# Mutating a minibinder against a Mycena BTB domain-containing protein

The target is a BTB domain-containing protein from the fungus Mycena, and the sequence may be just one domain of it.

Target: MSSQKSESFSAPDADIVFQSCDGVLFSVHLANLQSHTDGFPPAEFSTEGEVCLLSESSSTLELLFQFIYRRRHPTLENLEFVELAALAEAAEKYQVYSAMNICAIRMKEWLPDHAAEILSYAARHDYPSLAAEAAPTLIDMTLAEVALILPPDILLSWRWMGKGSSRSRHPSQKRTSSFDSRSFMSRL

Starting design: EFPASFLFEFFIFLWQFRRQGGRSLDEARRFLRRWVRRNPPPDPDLRDEFRNLSDAELRELARRFRR

Predicted starting complex, target first:
């Protein structure tokens, strides 16, 4: 049997076909990609009808591609965090701006849960407000605990800010309210 | 010469590189290695094609996607 097709993205007039990493075919319109994203090649770049393999799962693409069409977009309120994070990374990768906005809002609502993952996301994609909201949860964690969660390049920037050390804490001074997201982001 | 999947992944890499202010071939080579490690294409043959790009191929592909 041939590859499974997305029921939502199988229009016969579609002019590009993507395949998810789990084998599902998505037929979409180049004009919609160009209108709603900056992360896909321009229309002048022909694929000659070849299927374009993407790294994302079908569950991620079923949500992502809805944001390039003129319709009511999903609110994403019922996603598990792992599903939200996958969609958010895909939206950033392909620059699907409306999806990026709602994903950032939903990530903020997960705080303080997943704070390290959200901080990593915010640092990598330049969300200083979200980084500032995630950071207080991490300030009291040891370096060993944070190292299990943050990627090495983010961990170096976090360590540079002096987080995870209790030696410089003063009893008369509230240290945990002092995370400087602009300084942290600038060092990335 | 290159499959469509490769060219789409290359465009995404190049767009990300340029968005961060990348300009030189040496910078592009370093960024590409990190990008493939963090965003591995699911097809091993595609990963090999990225790993084995010559400087000439990299320059030519970057020129194709110039705006």
């Amino acid at each position: 049997m041939s590859s499974q097709k997305s029921e939502s993205f199988s229009a016969p007039d579609a002019d590009i076909v993507f395949q998810s990493c789990d084998g599902v075919l998505f037929s979409v319109h180049l004009a919609n990609l160009q209108s709603h994203t900056d992360g896909f090649p321009p229309a002048e770049f022909s694929t000659e009808g070849e299927v374009c393999l993407l790294s994302e799962s079908s569950s991620t693409l079923e949500l992502l591609f809805q944001f390039i069409y003129r319709r009511r977009h999903p609110t994403l309120e019922n996603l598990e965090f792992v599903e939200l994070a996958a969609l958010a990374e895909a939206a950033e990768k392909y620059q699907v701006y409306s999806a990026m906005n709602i994903c950032a809002i939903r990530m903020k609502e997960w705080l303080p849960d997943h704070a390290a993952e959200i901080l990593s996301y915010a640092a990598r994609h330049d969300y200083p407000s979200l980084a500032a909201e995630a950071a207080p949860t991490l300030i009291d964690m040891t370096l060993a605990e944070v190292a299990l969660i943050l990627p090495p390049d983010i961990l170096l920037s976090w360590r540079w800010m002096g987080k995870g050390s209790s030696r410089s804490r003063h009893p008369s001074q509230k240290r945990t309210s002092s995370f400087d997201s602009r300084s942290f982001m600038s060092r990335l | 010469e290159f499959p469509a999947s490769f060219l789409f992944e290359f465009f995404i890499f190049l767009w990300q590189f340029r968005r961060q202010g990348g300009r030189s071939l040496d910078e592009a080579r370093r960024f590409l290695r990190r990008w493939v490690r963090r965003n591995p294409p699911p097809d091993p043959d595609l990963r090999d094609e990225f790993r084995n790009l010559s400087d000439a191929e990299l320059r030519e592909l970057a020129r194709r996607f110039r705006r």

The starting design is a helical minibinder of 67 residues that cannot be placed on the target with any certainty. All structures and changes in binding described here come from computation, not from measurement. Each design mutates the running best, initially the starting design, and is compared with it.

## Along the binder's helices

What happens with threonine in place of Trp15, in helix 1, and serine in place of Pro42, in a binder loop? Neither original residue has a known partner.

Result: Predicted affinity is about unchanged, and the binder still has no settled position. The starting design remains the running best.

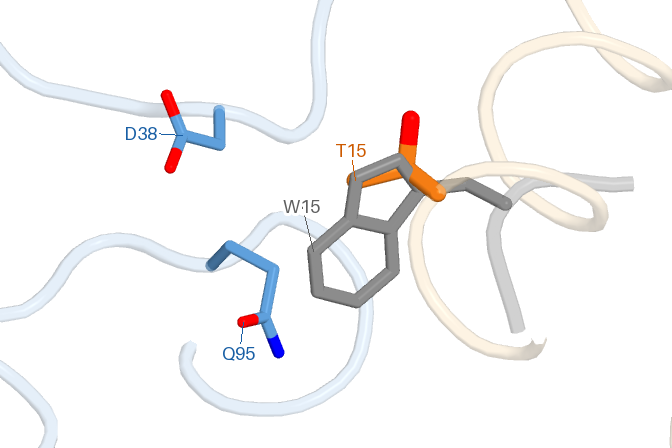
Threonine in place of binder Trp15 near target Asp38 and Gln95, with the old side chain gray, the new one orange and the target's residues blue. The close-ups each come from a single predicted structure, whose polar contacts are dashed; only those that persist from model to model count as bonds in the text.

Binder Arg19, also in helix 1, has no reliable contacts. How does threonine do in its place?

Result: This is a poorer predicted binder, and it is dropped. Threonine suits helices less well than arginine, but without a dependable pose the cause stays open.

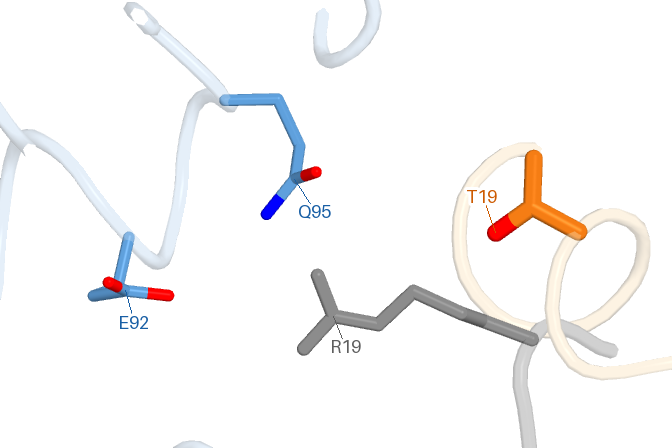
Threonine in place of binder Arg19, with target Glu92 and Gln95.

What about leucine in place of Ala4 and asparagine in place of Phe8, two helix 1 residues with no established contacts?

Result: Predicted affinity falls, and the pair is discarded. The placement stays uncertain, so no contact explains the loss.

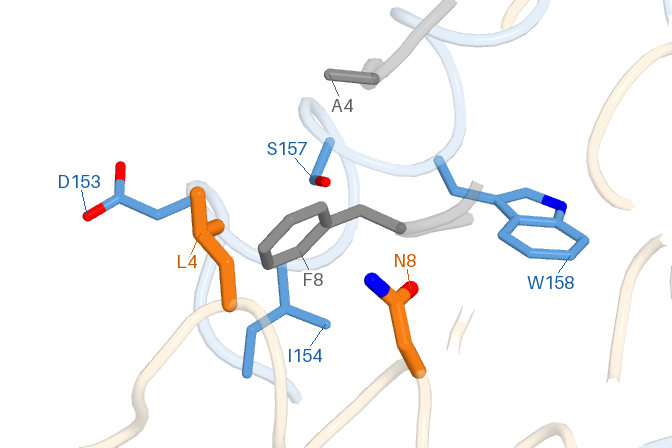
Leucine at binder position 4 and asparagine at 8 near target Ile154 and Trp158, with the old binder laid onto the new pose.

Binder Ser5 and Leu7 likewise lack known partners. How does helix 1 take proline in place of Ser5 and tyrosine in place of Leu7?

Result: The design is predicted to bind more weakly and is set aside. No trustworthy pose emerges to implicate either mutation.

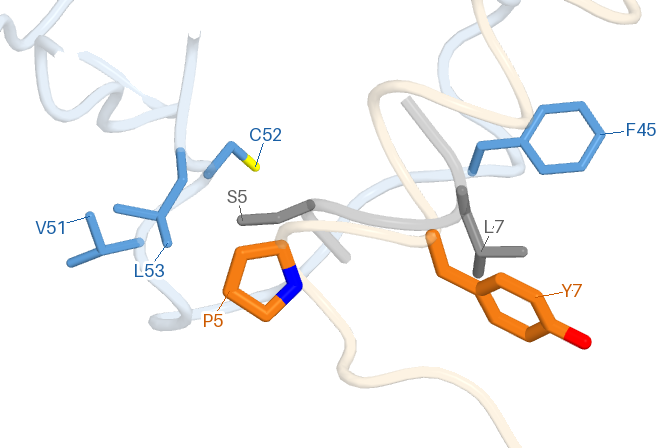
Proline at binder position 5 and tyrosine at 7, with target Phe45, Val51, Cys52 and Leu53.

What does arginine in place of Trp15 do, trading a ring with no assigned partner for a positive charge?

Result: Predicted binding holds roughly level, and the binder's location is still unresolved. The running best stays.

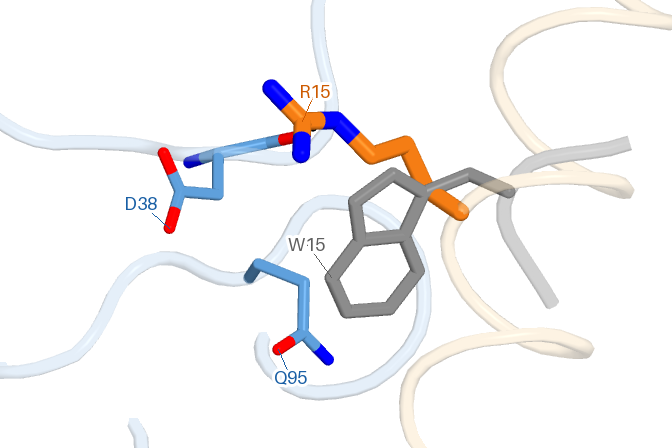
Arginine in place of binder Trp15, with target Asp38 and Gln95.

What follows from aspartate in place of Glu9, in helix 1, and glutamine in place of Phe65, in helix 4? Neither has dependable contacts.

Result: The pair is predicted to destabilize the complex and is not kept. There is no firm pose from which to read a reason.

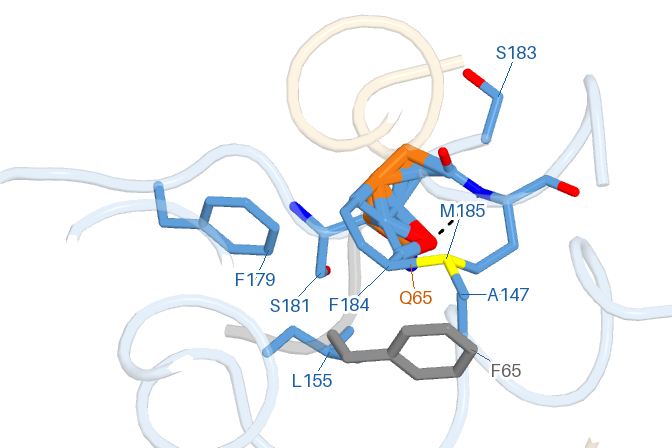
Glutamine in place of binder Phe65 near target Leu155, Phe179 and Phe184, with the old binder laid onto the new pose.

How does the binder fare with valine in place of both Phe8 and Ile12, neither with a known partner?

Result: Predicted affinity falls, so both are left behind. Each mutation trims hydrophobic surface, but the pose is too uncertain to tie the loss to that.

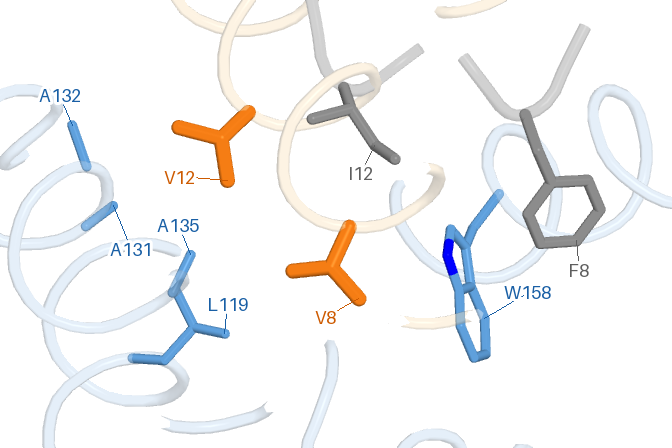
Valines at binder positions 8 and 12 near target Leu119, Ala135 and Trp158, with the old binder laid onto the new pose.

And what of proline in place of Ile12, that same unplaced residue within helix 1?

Result: Predicted affinity rises sharply, and this design becomes the running best. The binder now has a definite pose, with Pro12 against the target's Lys93 and Tyr94. Proline has a compact ring and no backbone NH, so it often bends a helix. It may reshape helix 1 to fit this surface.

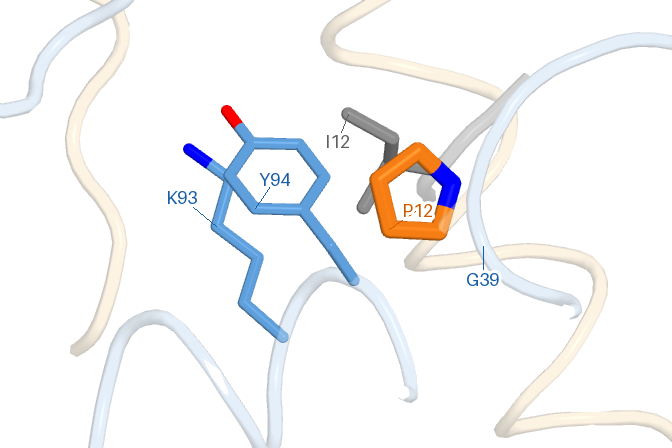
Proline in place of binder Ile12, with target Gly39, Lys93 and Tyr94.

## Target Glu50 and the loop from Asp38 to Pro42

Binder Pro3, in the loop before helix 1, only grazes target Glu50. What does serine in its place do?

Result: The design is a better predicted binder, and Ser3 is carried forward. Serine also just brushes Glu50, so the contacts do not explain the gain. It might help cap the start of the helix.

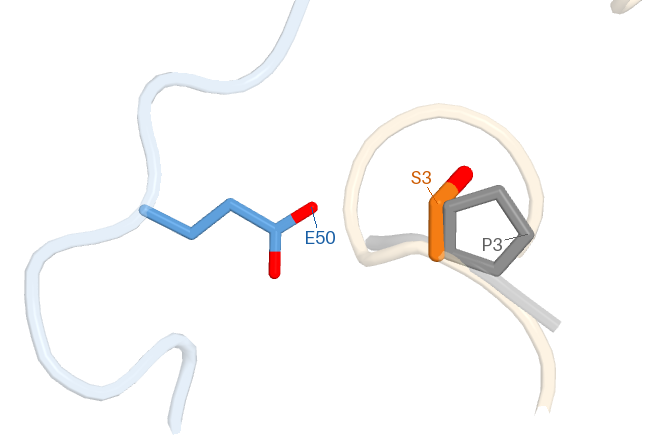
Serine in place of binder Pro3, beside target Glu50.

Binder Phe11 lies across the target's Gly39, Phe40, Pro41 and Pro42. How does histidine in its place compare?

Result: It is predicted to bind more weakly, so Phe11 stays. Histidine hydrogen-bonds to the backbone of target Gly39 but no longer covers target Pro42, and the binder's own Pro42 loses target Leu53. This largely nonpolar loop probably gains more from a broad aromatic ring than from one hydrogen bond.

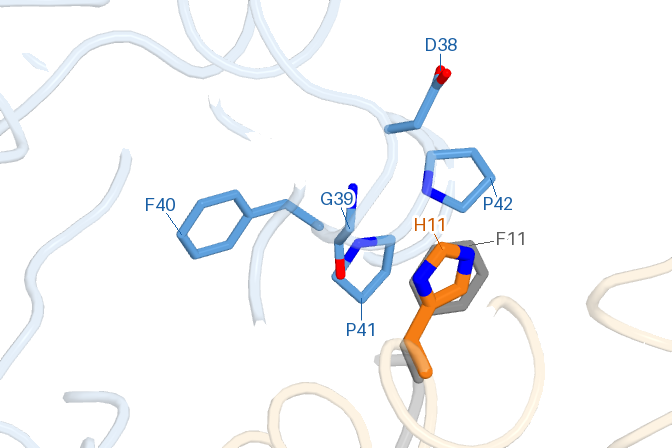
Histidine in place of binder Phe11, with the target loop from Asp38 to Pro42.

Binder Trp15 now rests against target Asp38 and Gln95. What does arginine in its place do in this setting?

Result: Predicted affinity falls, and the running best keeps Trp15. Arg15 forms a salt bridge and a backbone hydrogen bond with target Asp38 but loses Gln95. Binder Arg19 also gains a salt bridge to Asp38 and a hydrogen bond to target Tyr97. Such polar contacts compete with water and may not repay the lost packing here.

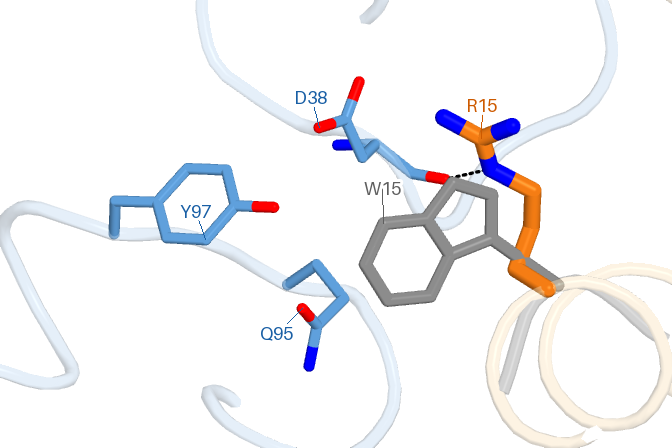
Arginine in place of binder Trp15, with target Asp38, Gln95 and Tyr97.

What about methionine in place of Phe10, which has no lasting target contact, and tyrosine in place of Phe11, which covers target Gly39 to Pro42?

Result: The pair is predicted to stabilize the complex and joins the running best. Met10 stays off the target, while Tyr11 covers the same four residues. Binder Pro12 gains target Gly39, and binder Asn39 packs against and hydrogen-bonds to target Lys93. Binder Glu9 loses a backbone hydrogen bond to target Ser55 but escapes the like charge of Glu56, and binder Pro42 leaves target Leu54. A small shift in seating may underlie the gain, which cannot be assigned to either mutation alone.

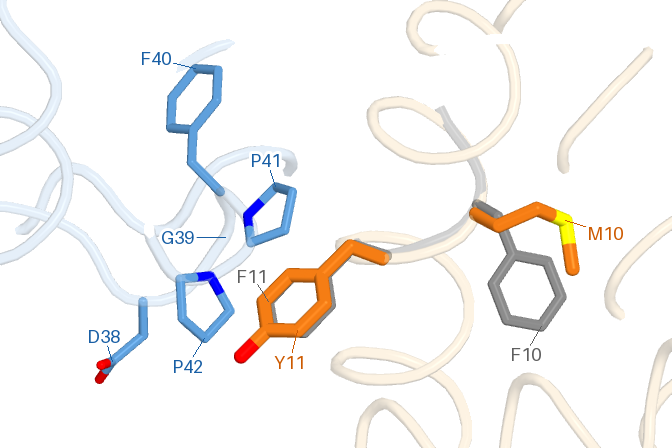
Methionine at binder position 10 and tyrosine at 11, with target Asp38 to Pro42.

## Helix 1 and the binder residues around it

Binder Tyr11 covers that loop, while Arg38 in helix 2 lies against target Arg124 despite their shared charge. What happens with valine in place of Tyr11 and tryptophan in place of Arg38?

Result: Predicted affinity drops steeply, and the design is discarded. The binder loses its defined pose altogether. Valine is probably too small to span the loop, though the bulky tryptophan could also be responsible.

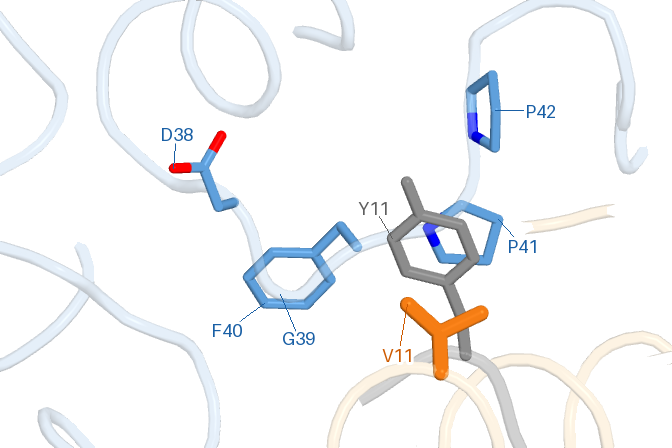
Valine in place of binder Tyr11, with target Asp38 to Pro42.

Binder Trp15 touches target Asp38 and Gln95, and Trp35 in helix 2 leans on target Lys93. How do histidine in place of Trp15 and tyrosine in place of Trp35 fare?

Result: This is a much poorer predicted binder, and it is not kept. His15 retains both partners, but Tyr35 hardly reaches Lys93. Binder Asn39 loses its hydrogen bond to Lys93, Gln16 its bond to the target's Glu92 backbone, and Pro12 its contact with target Gly39. Binder Glu9 bonds to target Ser55, near the like-charged Glu56. Looser packing around Lys93 is a plausible cause, although His15 may contribute.

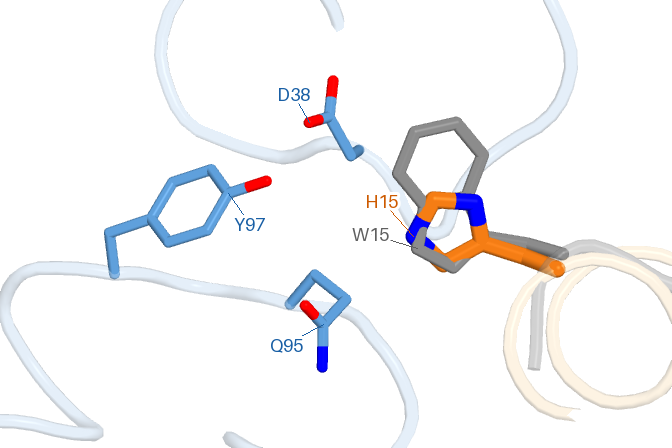
Histidine in place of binder Trp15, with target Asp38, Gln95 and Tyr97.

Binder Ala4 sits against target Thr47 and Glu50, with a backbone hydrogen bond to the latter, and binder Glu9 forms a salt bridge with target Lys93. What do arginine in place of Ala4 and glutamine in place of Glu9 do?

Result: The design is predicted to bind more weakly, so the running best stands. Arg4 keeps Glu50 and bonds to its backbone, and it trades target Thr47 for Ile16, Ser46 and Cys52. Gln9 hydrogen-bonds to target Lys93 and Tyr94 but has no charge for a salt bridge. Binder Asn39 loses its bond to Lys93, and binder Pro42 leaves target Cys21. The lost charge pair may outweigh the added contacts, but the two mutations are not separated.

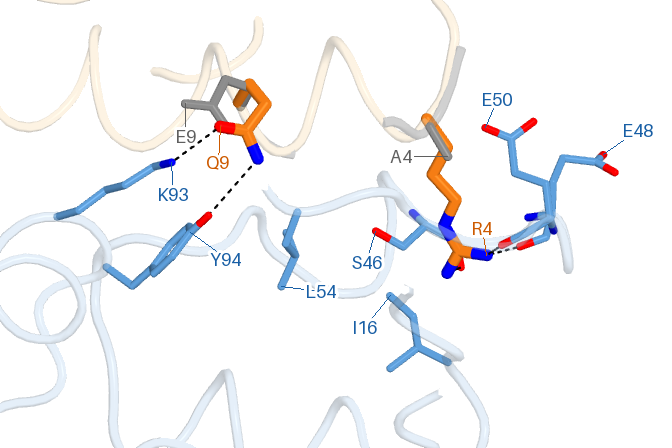
Arginine at binder position 4 and glutamine at 9, with target Ile16, Ser46, Glu50, Lys93 and Tyr94.

Binder Phe8 nestles among target Ile16, Phe18, Phe40, Pro41 and Cys52, while Trp15 meets target Asp38 and Gln95. What about valine in place of Phe8 and proline in place of Trp15?

Result: The pair is predicted to destabilize the complex severely and is dropped. Val8 falls short of Ile16, and Pro15 holds no stable contact. Binder Pro12, Gln16 and Trp35 lose their contacts with target Gly39, Glu92 and Lys93, respectively, while binder Glu9 and Pro42 pick up target Ser55. An underfilled hydrophobic pocket and a second proline in helix 1 could each do harm.

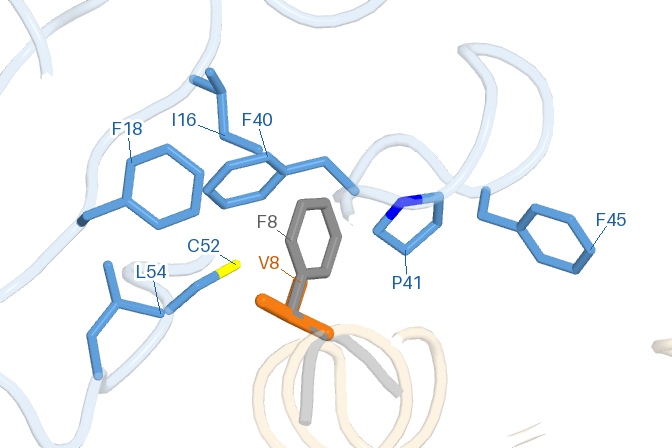
Valine in place of binder Phe8, with target Ile16, Phe18, Phe40, Pro41 and Cys52.

Binder Asp43, in a loop, lies against target Leu53, and Trp15 still touches target Asp38 and Gln95. What happens with arginine in place of Trp15 and serine in place of Asp43?

Result: Predicted affinity rises, and both mutations enter the running best. Arg15 packs against Asp38 and hydrogen-bonds to its backbone, while Ser43 only skims Leu53. Binder Pro12 loses target Gly39, and Gln16 its bond to target Glu92, so the contacts do not clearly explain the gain. Removing a charge beside a leucine may help. Yet Arg15 alone lowered predicted affinity before Met10 and Tyr11 arrived, so either Ser43 or that changed setting could make the difference.

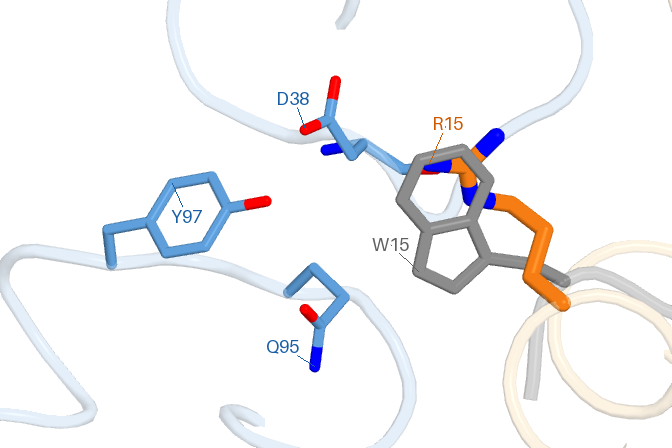
Arginine in place of binder Trp15, with target Asp38, Gln95 and Tyr97.

Binder Asn39, in a loop, packs against and hydrogen-bonds to target Lys93, and Phe65 in helix 4 rests on target Phe45. How do threonine in place of Asn39 and tyrosine in place of Phe65 compare?

Result: The design is predicted to bind far more weakly and is not kept. Tyr65 still meets Phe45, but Thr39 has no persistent target contact. Binder Pro42 loses target Cys21, while Arg15 gains a salt bridge with target Asp38. The shorter, branched threonine probably cannot reach Lys93, though a cost from tyrosine's hydroxyl is not excluded.

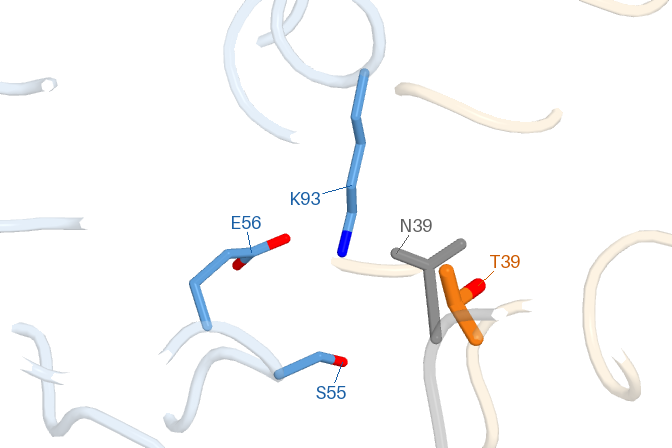
Threonine in place of binder Asn39, with target Ser55, Glu56 and Lys93.

## The whole interface

The best design overall carries Ser3, Met10, Tyr11, Pro12, Arg15 and Ser43. It is a far better predicted binder than the starting design, and its interface is modelled with confidence.

Final design: EFSASFLFEMYPFLRQFRRQGGRSLDEARRFLRRWVRRNPPPSPDLRDEFRNLSDAELRELARRFRR

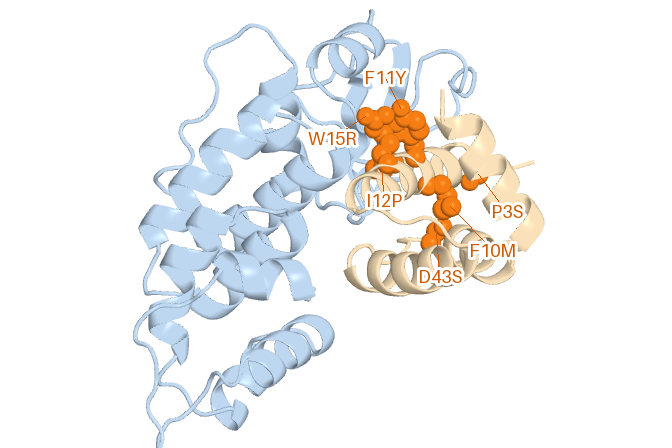
The whole final complex, with the target pale blue, the binder pale orange and the side chains that differ from the start as orange spheres.

The predictions favor a binder whose first helix carries most of the interface. Proline at position 12, against target Lys93 and Tyr94, is the single mutation that yields a defined pose. Position 11 favors phenylalanine or tyrosine over the target's Gly39 to Pro42 loop. Position 8 appears to need a large hydrophobic side chain for the pocket around target Ile16, Phe18 and Phe40. Serine is preferred to proline at position 3, and at position 15 the choice between tryptophan and arginine depends on the rest of the binder.

Target Lys93 seems to be the other anchor, met by a negative charge at binder position 9, a broad ring at 35 and an amide at 39. That evidence comes from paired mutations and is less certain. At the edges, binder Ala4 and Ser5 make hydrogen bonds at target Glu50 and Leu53, binder Pro42 lies against target Cys21, Leu53 and Ser55, and binder Phe65 covers target Phe45.

The predictions argue against shrinking the aromatic side chains at positions 8, 11 and 35, or giving up contacts with target Lys93. They also warn against trading packing for polar contacts, since several designs gain hydrogen bonds or salt bridges and are still poorer predicted binders.